# Fitting a minibinder to a Zn-ribbon OB-fold protein

The starting design was a 73-residue minibinder that laid two helices against a Zn-ribbon domain-containing OB-fold protein from Sphingomonadales. All structures and binding effects described here were predicted by computation, not measured.

Target sequence: MIAVIKCTGKLPRLPRHSQLTRWFWEGLDQGVLQTTRCADCGRLSFPPRPDCPDCLGQRTEWQILSAGGTLYSRTRIHVVPEAFIEAAPLDVGIIDHDAGLRFLCWLVEDAQTAPLDSRLELVALRYANGTVFGARPEVTGNA

Starting design: QYIFKSEEDMERKVTLAEIFLEQAEYLGMEFEGSGSVEVKDDVVTVTYESDSEEDIRTMLGILAEILGVDFNQ

Predicted structure:
């Protein structure tokens, strides 16, 4: 399970859903981060795939992932697609997820200024018109 | 004033560019085309092919920003 953050406004453009990726997006709306895993060799893949790139097996299953990872790279982009012009500049980055996957995501809650290799957590960003995912600095509880 | 000073910094930027090409649609950014980022002898080559000149310009501009170079002015 990952945190779901309620965001104001609307996304400039919703990600396109396919038959395969619909499970990912619907789970994300419920705070579930998941992707495909090869049932034959255990290889995780993101983006989700119907087949395994390693063993060429076609038996895949969905696996729920934890939220944690580290910031591998980040940037602020000013050149953006037309739909995103009013939201620019945009902060994006790569999370090295603890499961060994790399995610491109929005950087929020000061993650856009976090040191490289610092701990982040993936979060669902729920807007009025849809849900996407981003990353924020990991909350280290002292409780 | 930007200082690109290490092979590690280049690798992270190249990785971000590669992943952006693969995963941009998951941000809601749709591009019609395909591309690649290649590193040879410390030279980074970016290729993007599309029937849309707007998509070419936008994608190459984003990738140039990621890599820390100026978009061709």
């Amino acid at each position: 399970m990952i945190a779901v953050i309620k965001c104001t406004g609307k996304l400039p453009r919703l990600p396109r859903h396919s038959q395969l990726t619909r499970w990912f997006w619907e789970g994300l709306d419920q705070g579930v981060l998941q992707t495909t895993r090869c049932a034959d060799c255990g290889r995780l893949s993101f983006p989700p795939r119907p087949d395994c790139p390693d063993c060429l097996g076609q038996r895949t299953e969905w696996q729920i992932l934890s939220a944690g990872g580290t910031l591998y790279s980040r940037t602020r982009i000013h050149v953006v697609p037309e739909a995103f012009i009013e939201a620019a500049p945009l902060d994006v980055g790569i999370i090295d997820h603890d499961a060994g996957l790399r995610f491109l995501c929005w950087l929020v809650e000061d993650a856009q200024t976090a040191p490289l290799d610092s701990r982040l957590e993936l979060v669902a960003l729920r807007y009025a018109n849809g849900t996407v995912f981003g990353a924020r600095p990991e909350v280290t509880g002292n409780a | 004033q930007y200082i690109f000073k290490s092979e590690e910094d280049m690798e992270r930027k190249v990785t971000l560019a590669e992943i952006f090409l693969e995963q941009a649609e998951y941000l809601g950014m749709e591009f019609e085309g395909s591309g690649s980022v290649e590193v040879k002898d410390d030279v980074v080559t970016v290729t993007y092919e599309s029937d849309s000149e707007e998509d070419i310009r936008t994608m190459l501009g984003i990738l140039a920003e990621i890599l820390g170079v100026d978009f061709n002015q």

Binder helix 1 ran across the target's strands. Its R12 formed a salt bridge with target D117, L16 and I19 rested on I94, and Q23 hydrogen-bonded to the backbone of R102 and L104. Farther along, binder Y26 sat among target F24, W25 and F46, and L27 met W106. The next binder loop and helix 2 covered the target stretch from I77 to F84.

## Helix 1 and the loop after it

Given Q23T+E30F, predicted binding stayed level with the starting design. The shorter binder T23 lost glutamine's backbone hydrogen bonds and touched only target P47. Binder F30 traded a salt bridge with target R16 for packing against R13, P15 and R16, so gains may have offset losses.

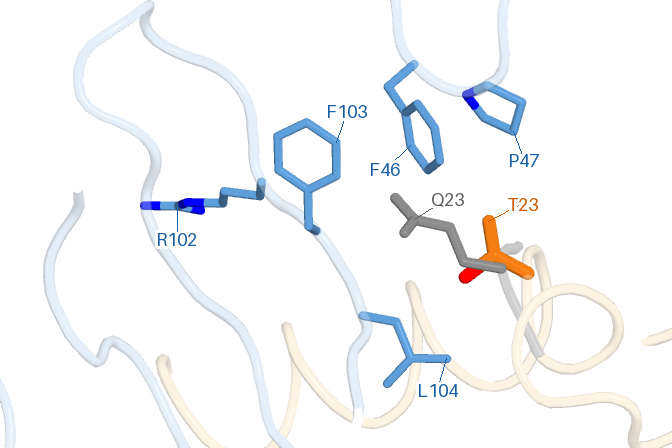
Q23T near target F46, P47, R102 and L104, with the old side chain gray, the new one orange and target residues blue. Dashes in these pictures mark polar contacts in a single prediction; some don't hold up in repeat predictions, and the text doesn't count them.

For E30F+E32D, the predicted binding call was also unchanged. Binder F30 made the same trade, and position 32 had no steady contact with either side chain. The salt bridge to target R16 therefore seemed replaceable.

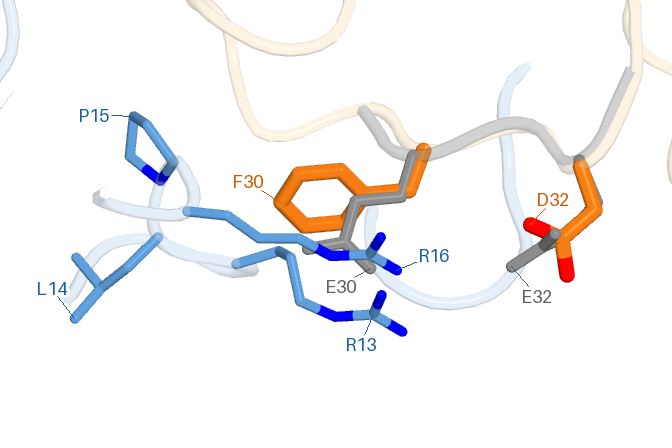
E30F+E32D beside target R13, L14, P15 and R16.

Think of K13L+E22W+E54A as neutral for predicted binding. Binder positions 13 and 22 only grazed the target before and after. Binder A54 removed a negative charge near target E82, with no evident net benefit.

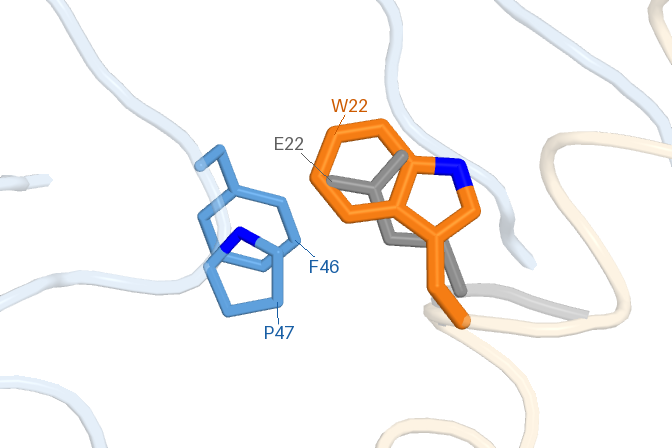
E22W beside target F46 and P47.

Taken as a set, R12W+I19M+E22Y appeared to disfavor binding strongly in the model, which found no reliable pose. Tryptophan could not keep binder R12's salt bridge to target D117, and methionine replaced the branched I19 against target I94. No single mutation could be blamed.

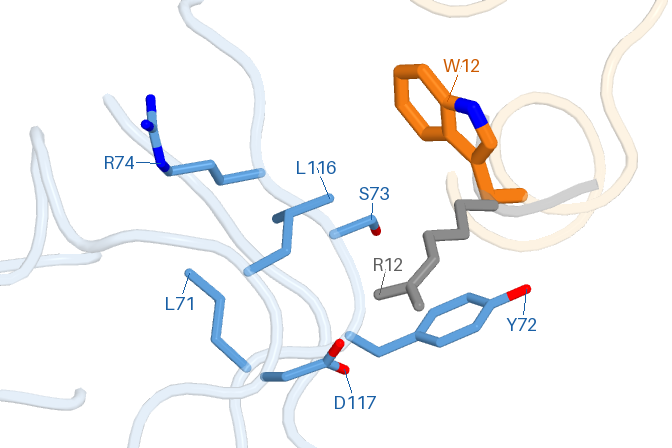
R12W near target Y72, S73, L116 and D117.

The model said E18Q+E38T left the interface intact. Neither binder position, one in helix 1 and one in strand 1, had a lasting target contact before or after.

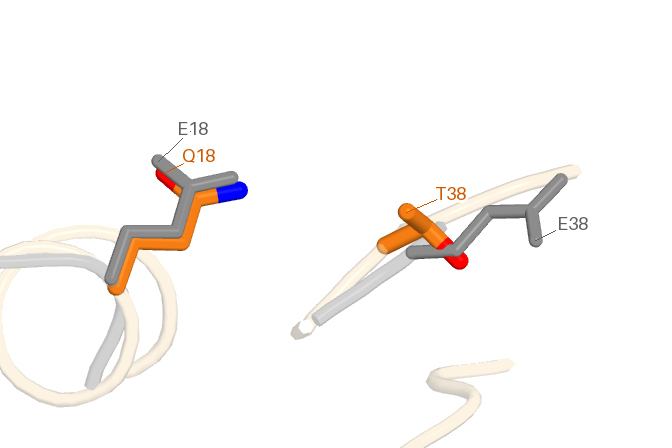
E18Q+E38T, with no target residue close enough to draw.

Computed against the best design so far, still the starting one, E22K+Q23N+L27D was negative for binding. Binder K22 had no steady contact, and N23 lost glutamine's backbone hydrogen bonds. Binder D27 kept target W106, gaining a backbone hydrogen bond, but let go of L104 and C105. A carboxylate probably suited this nonpolar patch poorly.

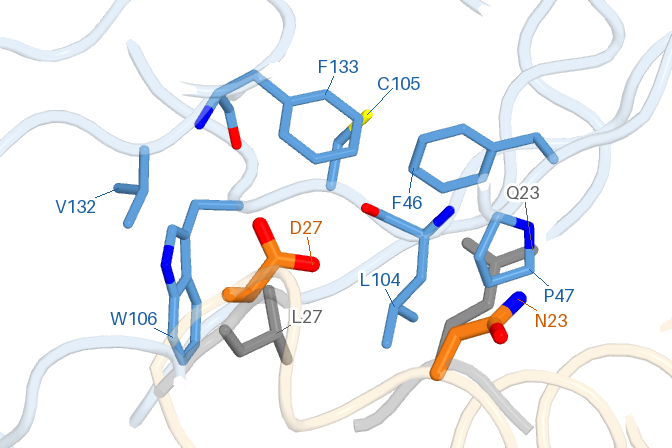
L27D and Q23N near target P47, L104, C105 and W106.

With E22W+E25I, predicted binding dropped sharply, and the binder could not be placed with confidence. The original glutamates had only brushed target P47 and P15, so contacts did not explain this. Since E22W had been tolerated earlier, suspicion fell on E25I or the pairing.

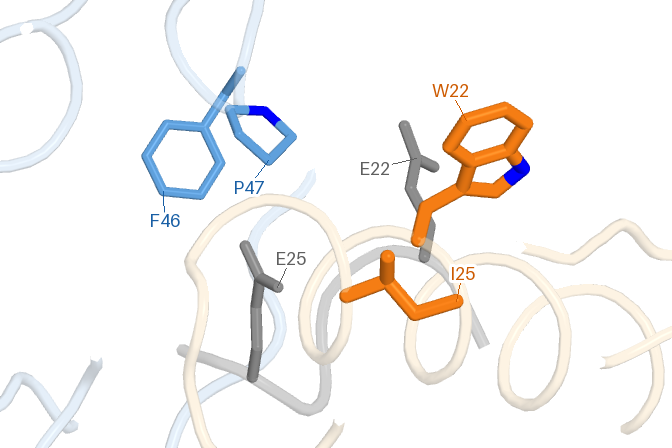
E22W+E25I, shown with target F46 and P47.

## Helix 2 and its surroundings

The predicted call on R12Y+E54Y was no change in binding. Binder Y12 lost the salt bridge to target D117 but kept the hydrogen bond to Y72's backbone. In helix 2, Y54 replaced a like-charge pairing with packing and a hydrogen bond to target E82's backbone. Arginine was apparently not essential at position 12.

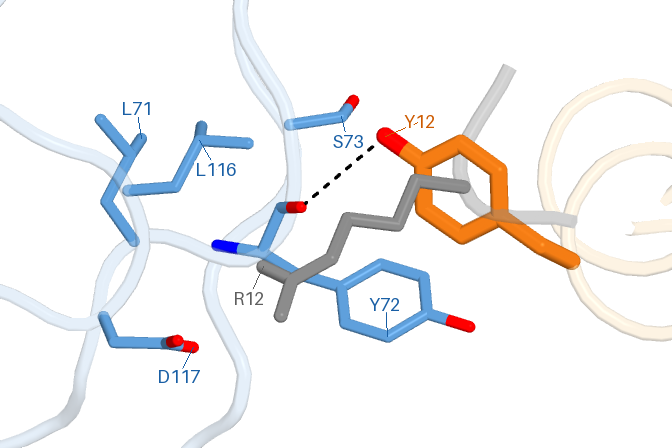
R12Y near target Y72, S73, L116 and D117.

V39L+G61A+Q73F amounted to a neutral change in modeled binding. Binder A61's new methyl group reached target V79, while binder I62 lost that same contact. Binder positions 39 and 73 stayed clear of the target.

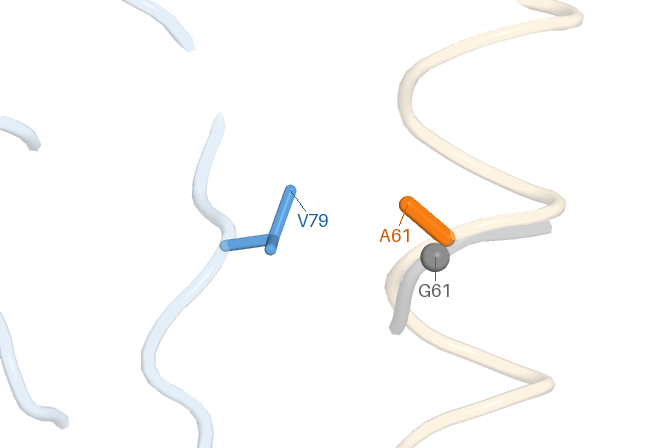
G61A beside target V79.

## The nonpolar patches along helix 1 and its loop

Taken together, Y26M+M29F+E38T appeared binding-neutral in the prediction. Binder M26 kept target F24, W25, F46 and P47 but gave up P48 and F133. The larger binder F29 added target L90 and W106 to P81 and F84, perhaps compensating. Binder T38 remained uninvolved.

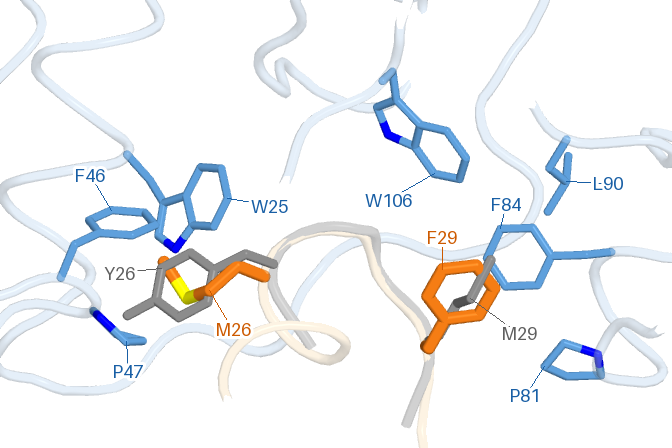
Y26M and M29F among target W25, F46, P81, F84 and W106.

According to the model, I19M+F20K+F31I greatly weakened the interface, leaving no trustworthy pose. The original binder residues had lain against target I94, L104 and P81, respectively. Placing lysine's charge beside L104 was one plausible cost, although I19M had now appeared in two variants without a settled pose.

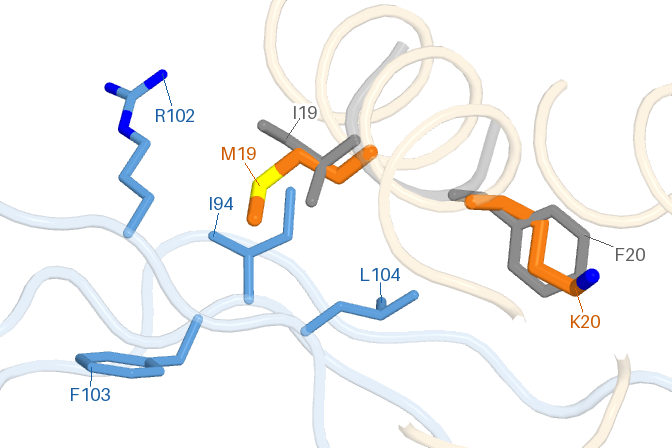
I19M and F20K near target I94, R102, F103 and L104.

The computed outcome of E22A+M29R was negative for binding. Binder position 22 still only skimmed target P47. Binder R29 reached target P81 and F84 as methionine had, but brought a charge to a nonpolar surface, and binder F31 lost P81. That made M29R the likelier cause.

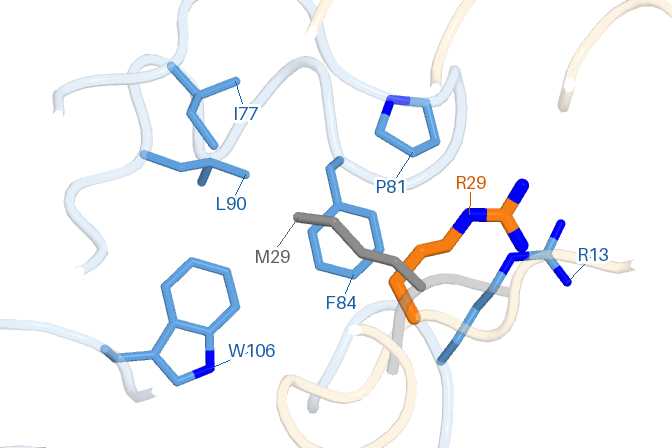
M29R near target P81, F84, L90 and W106.

Given R12N+Q23I+F31A, predicted binding fell steeply, with no dependable pose. The mutations removed the binder side chains that had paired with target D117, hydrogen-bonded to the R102 and L104 backbone, and covered P81. The combined loss may have been too much.

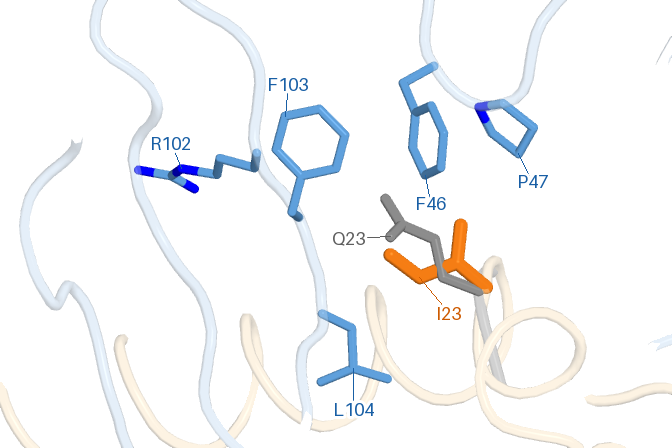
Q23I near target F46, P47, R102 and L104.

For L16H+Y26M+I56R, the predicted binding call improved, and this variant became the best design so far. Binder L16 had offered only nonpolar contact. H16 hydrogen-bonded to target S73 and T75 while still lying against G93 and I94, a good match for a partly polar site. Binder M26 made the smaller footprint seen earlier, and R56 had no steady contact. Histidine was the most plausible contributor, though it was not tested alone.

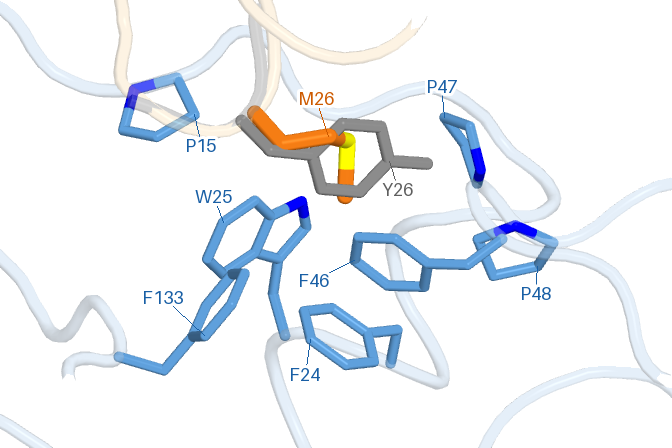
Y26M among target F24, W25, F46, P47, P48 and F133.

On this new background, think of K5A+M29D as a predicted downgrade to binding. Binder position 5 stayed off the interface. Binder M29 had been touching target P81, F84 and W106, whereas the short, charged D29 retained only F84. As with arginine, charge seemed unwelcome here.

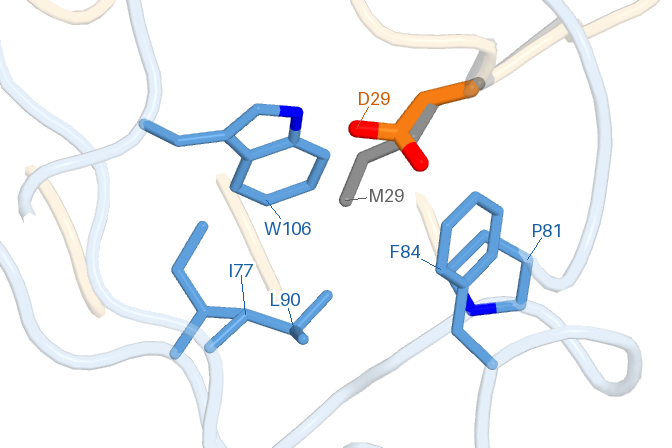
M29D near target P81, F84 and W106.

## The target's strands and the binder's scaffold

As a group, H16L+T58Q+I62F appeared to disfavor modeled binding. Restoring binder L16 erased the hydrogen bonds to target S73 and T75. Binder Q58 gained a hydrogen bond to target V79's backbone, and F62 shifted from V79 to V80 and P81. The result supported a role for histidine, although the helix 2 mutations could also have contributed.

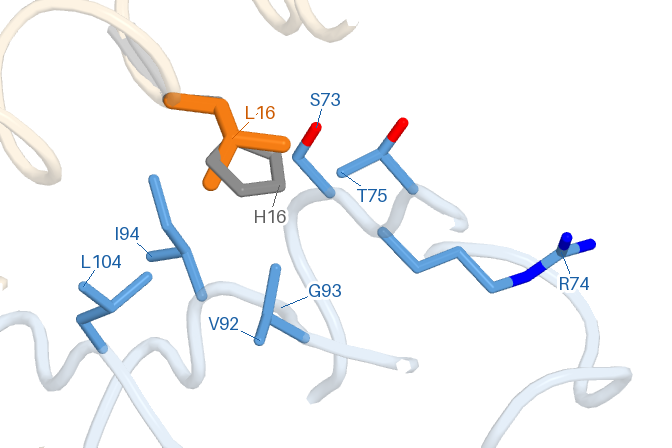
H16L near target S73, T75, G93 and I94.

The model said Y2P+E49R greatly strengthened the interface, and both mutations were carried into the best design so far. Neither binder position, in the N-terminal loop or strand 2, held a steady target contact before or after. Binder Q23 regained target P47 and T15 lost R102, but such small shifts did not explain the gain. An effect on the binder's own fold or charge was possible.

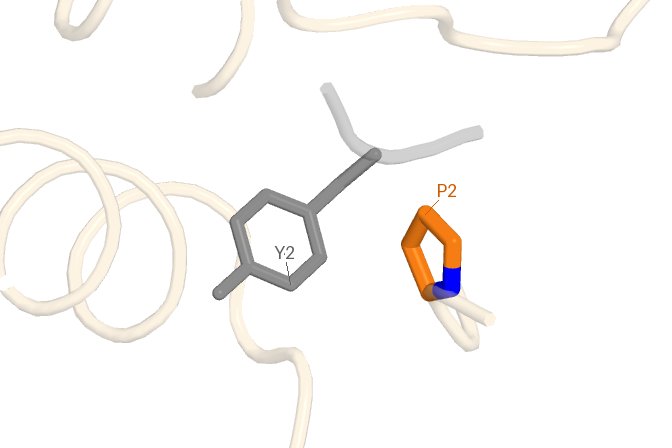
Y2P, with the old binder laid onto the new pose and no target residue close enough to draw.

Computed against that design, Q23I+L27F+E65T was strongly negative for binding. Binder I23 could not hydrogen-bond to the backbone of target F46, R102 and L104. Binder T65 lost glutamate's hydrogen bonds to target H78 and V79, keeping only I77. Binder F27 retained leucine's contacts and added target V92, so the lost polar anchors were the likelier explanation.

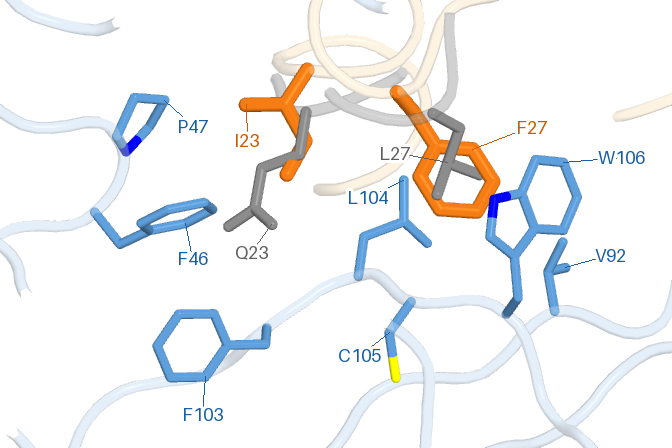
L27F and Q23I near target F46, V92, L104 and W106.

With I19E+E25L+M26D, predicted binding stayed level, and the mutations were not kept. Binder E19 still touched target I94, and L25 reached target R16. Binder D26 lost target F24 and P47 but kept W25 and F46 and added F133. The contacts did not explain why these new charges were tolerated.

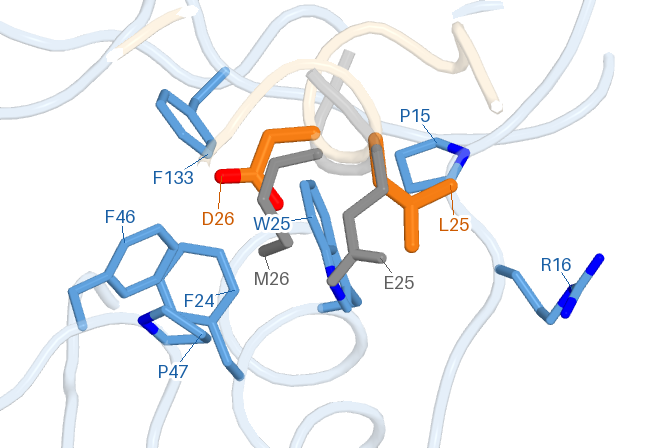
M26D and E25L near target R16, W25, F46 and F133.

## The interface as a whole

The best design overall carried Y2P+L16H+Y26M+E49R+I56R. Its predicted binding was far better than the starting design's, and its interface was modeled with confidence.

Final design: QPIFKSEEDMERKVTHAEIFLEQAEMLGMEFEGSGSVEVKDDVVTVTYRSDSEEDRRTMLGILAEILGVDFNQ

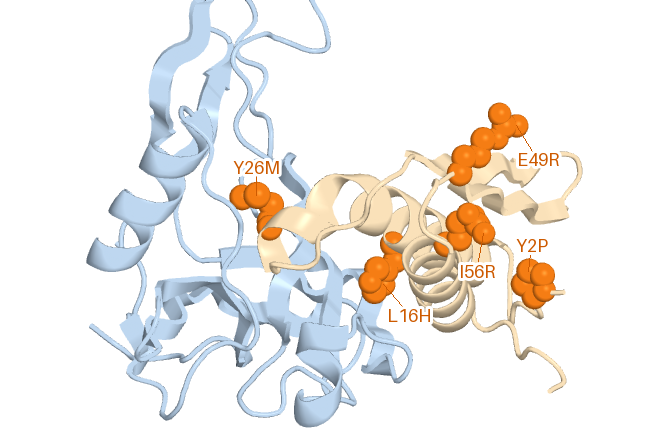
The final complex, with the target pale blue, the binder pale orange and side chains that differ from the start as orange spheres.

The predictions favored a binder that combined hydrogen bonds with nonpolar cover, though every variant mixed mutations and single-residue lessons remained inferences. They favored histidine at binder position 16 for target S73 and T75, glutamine at 23 for the backbone around R102 and L104, and glutamate at 65 for H78 and V79. Threonine at 23 was tolerated alongside E30F, while asparagine and isoleucine appeared only in weaker predicted binders.

Nonpolar side chains were favored at binder positions 20 and 27, against target L104 and W106, and at 29 and 31, against the P81 loop. Position 29 accepted methionine or phenylalanine. Binder position 12 accepted arginine or tyrosine against target Y72, and positions 26 and 30 were also permissive.

The predictions argued against charge at binder positions 20, 27 and 29, and against removing several anchors at once. I19M and the replacement of F31 also deserved caution, having appeared only in variants without a reliable pose. Finally, they favored keeping binder P2 and R49 together, even though neither held a steady contact with the target.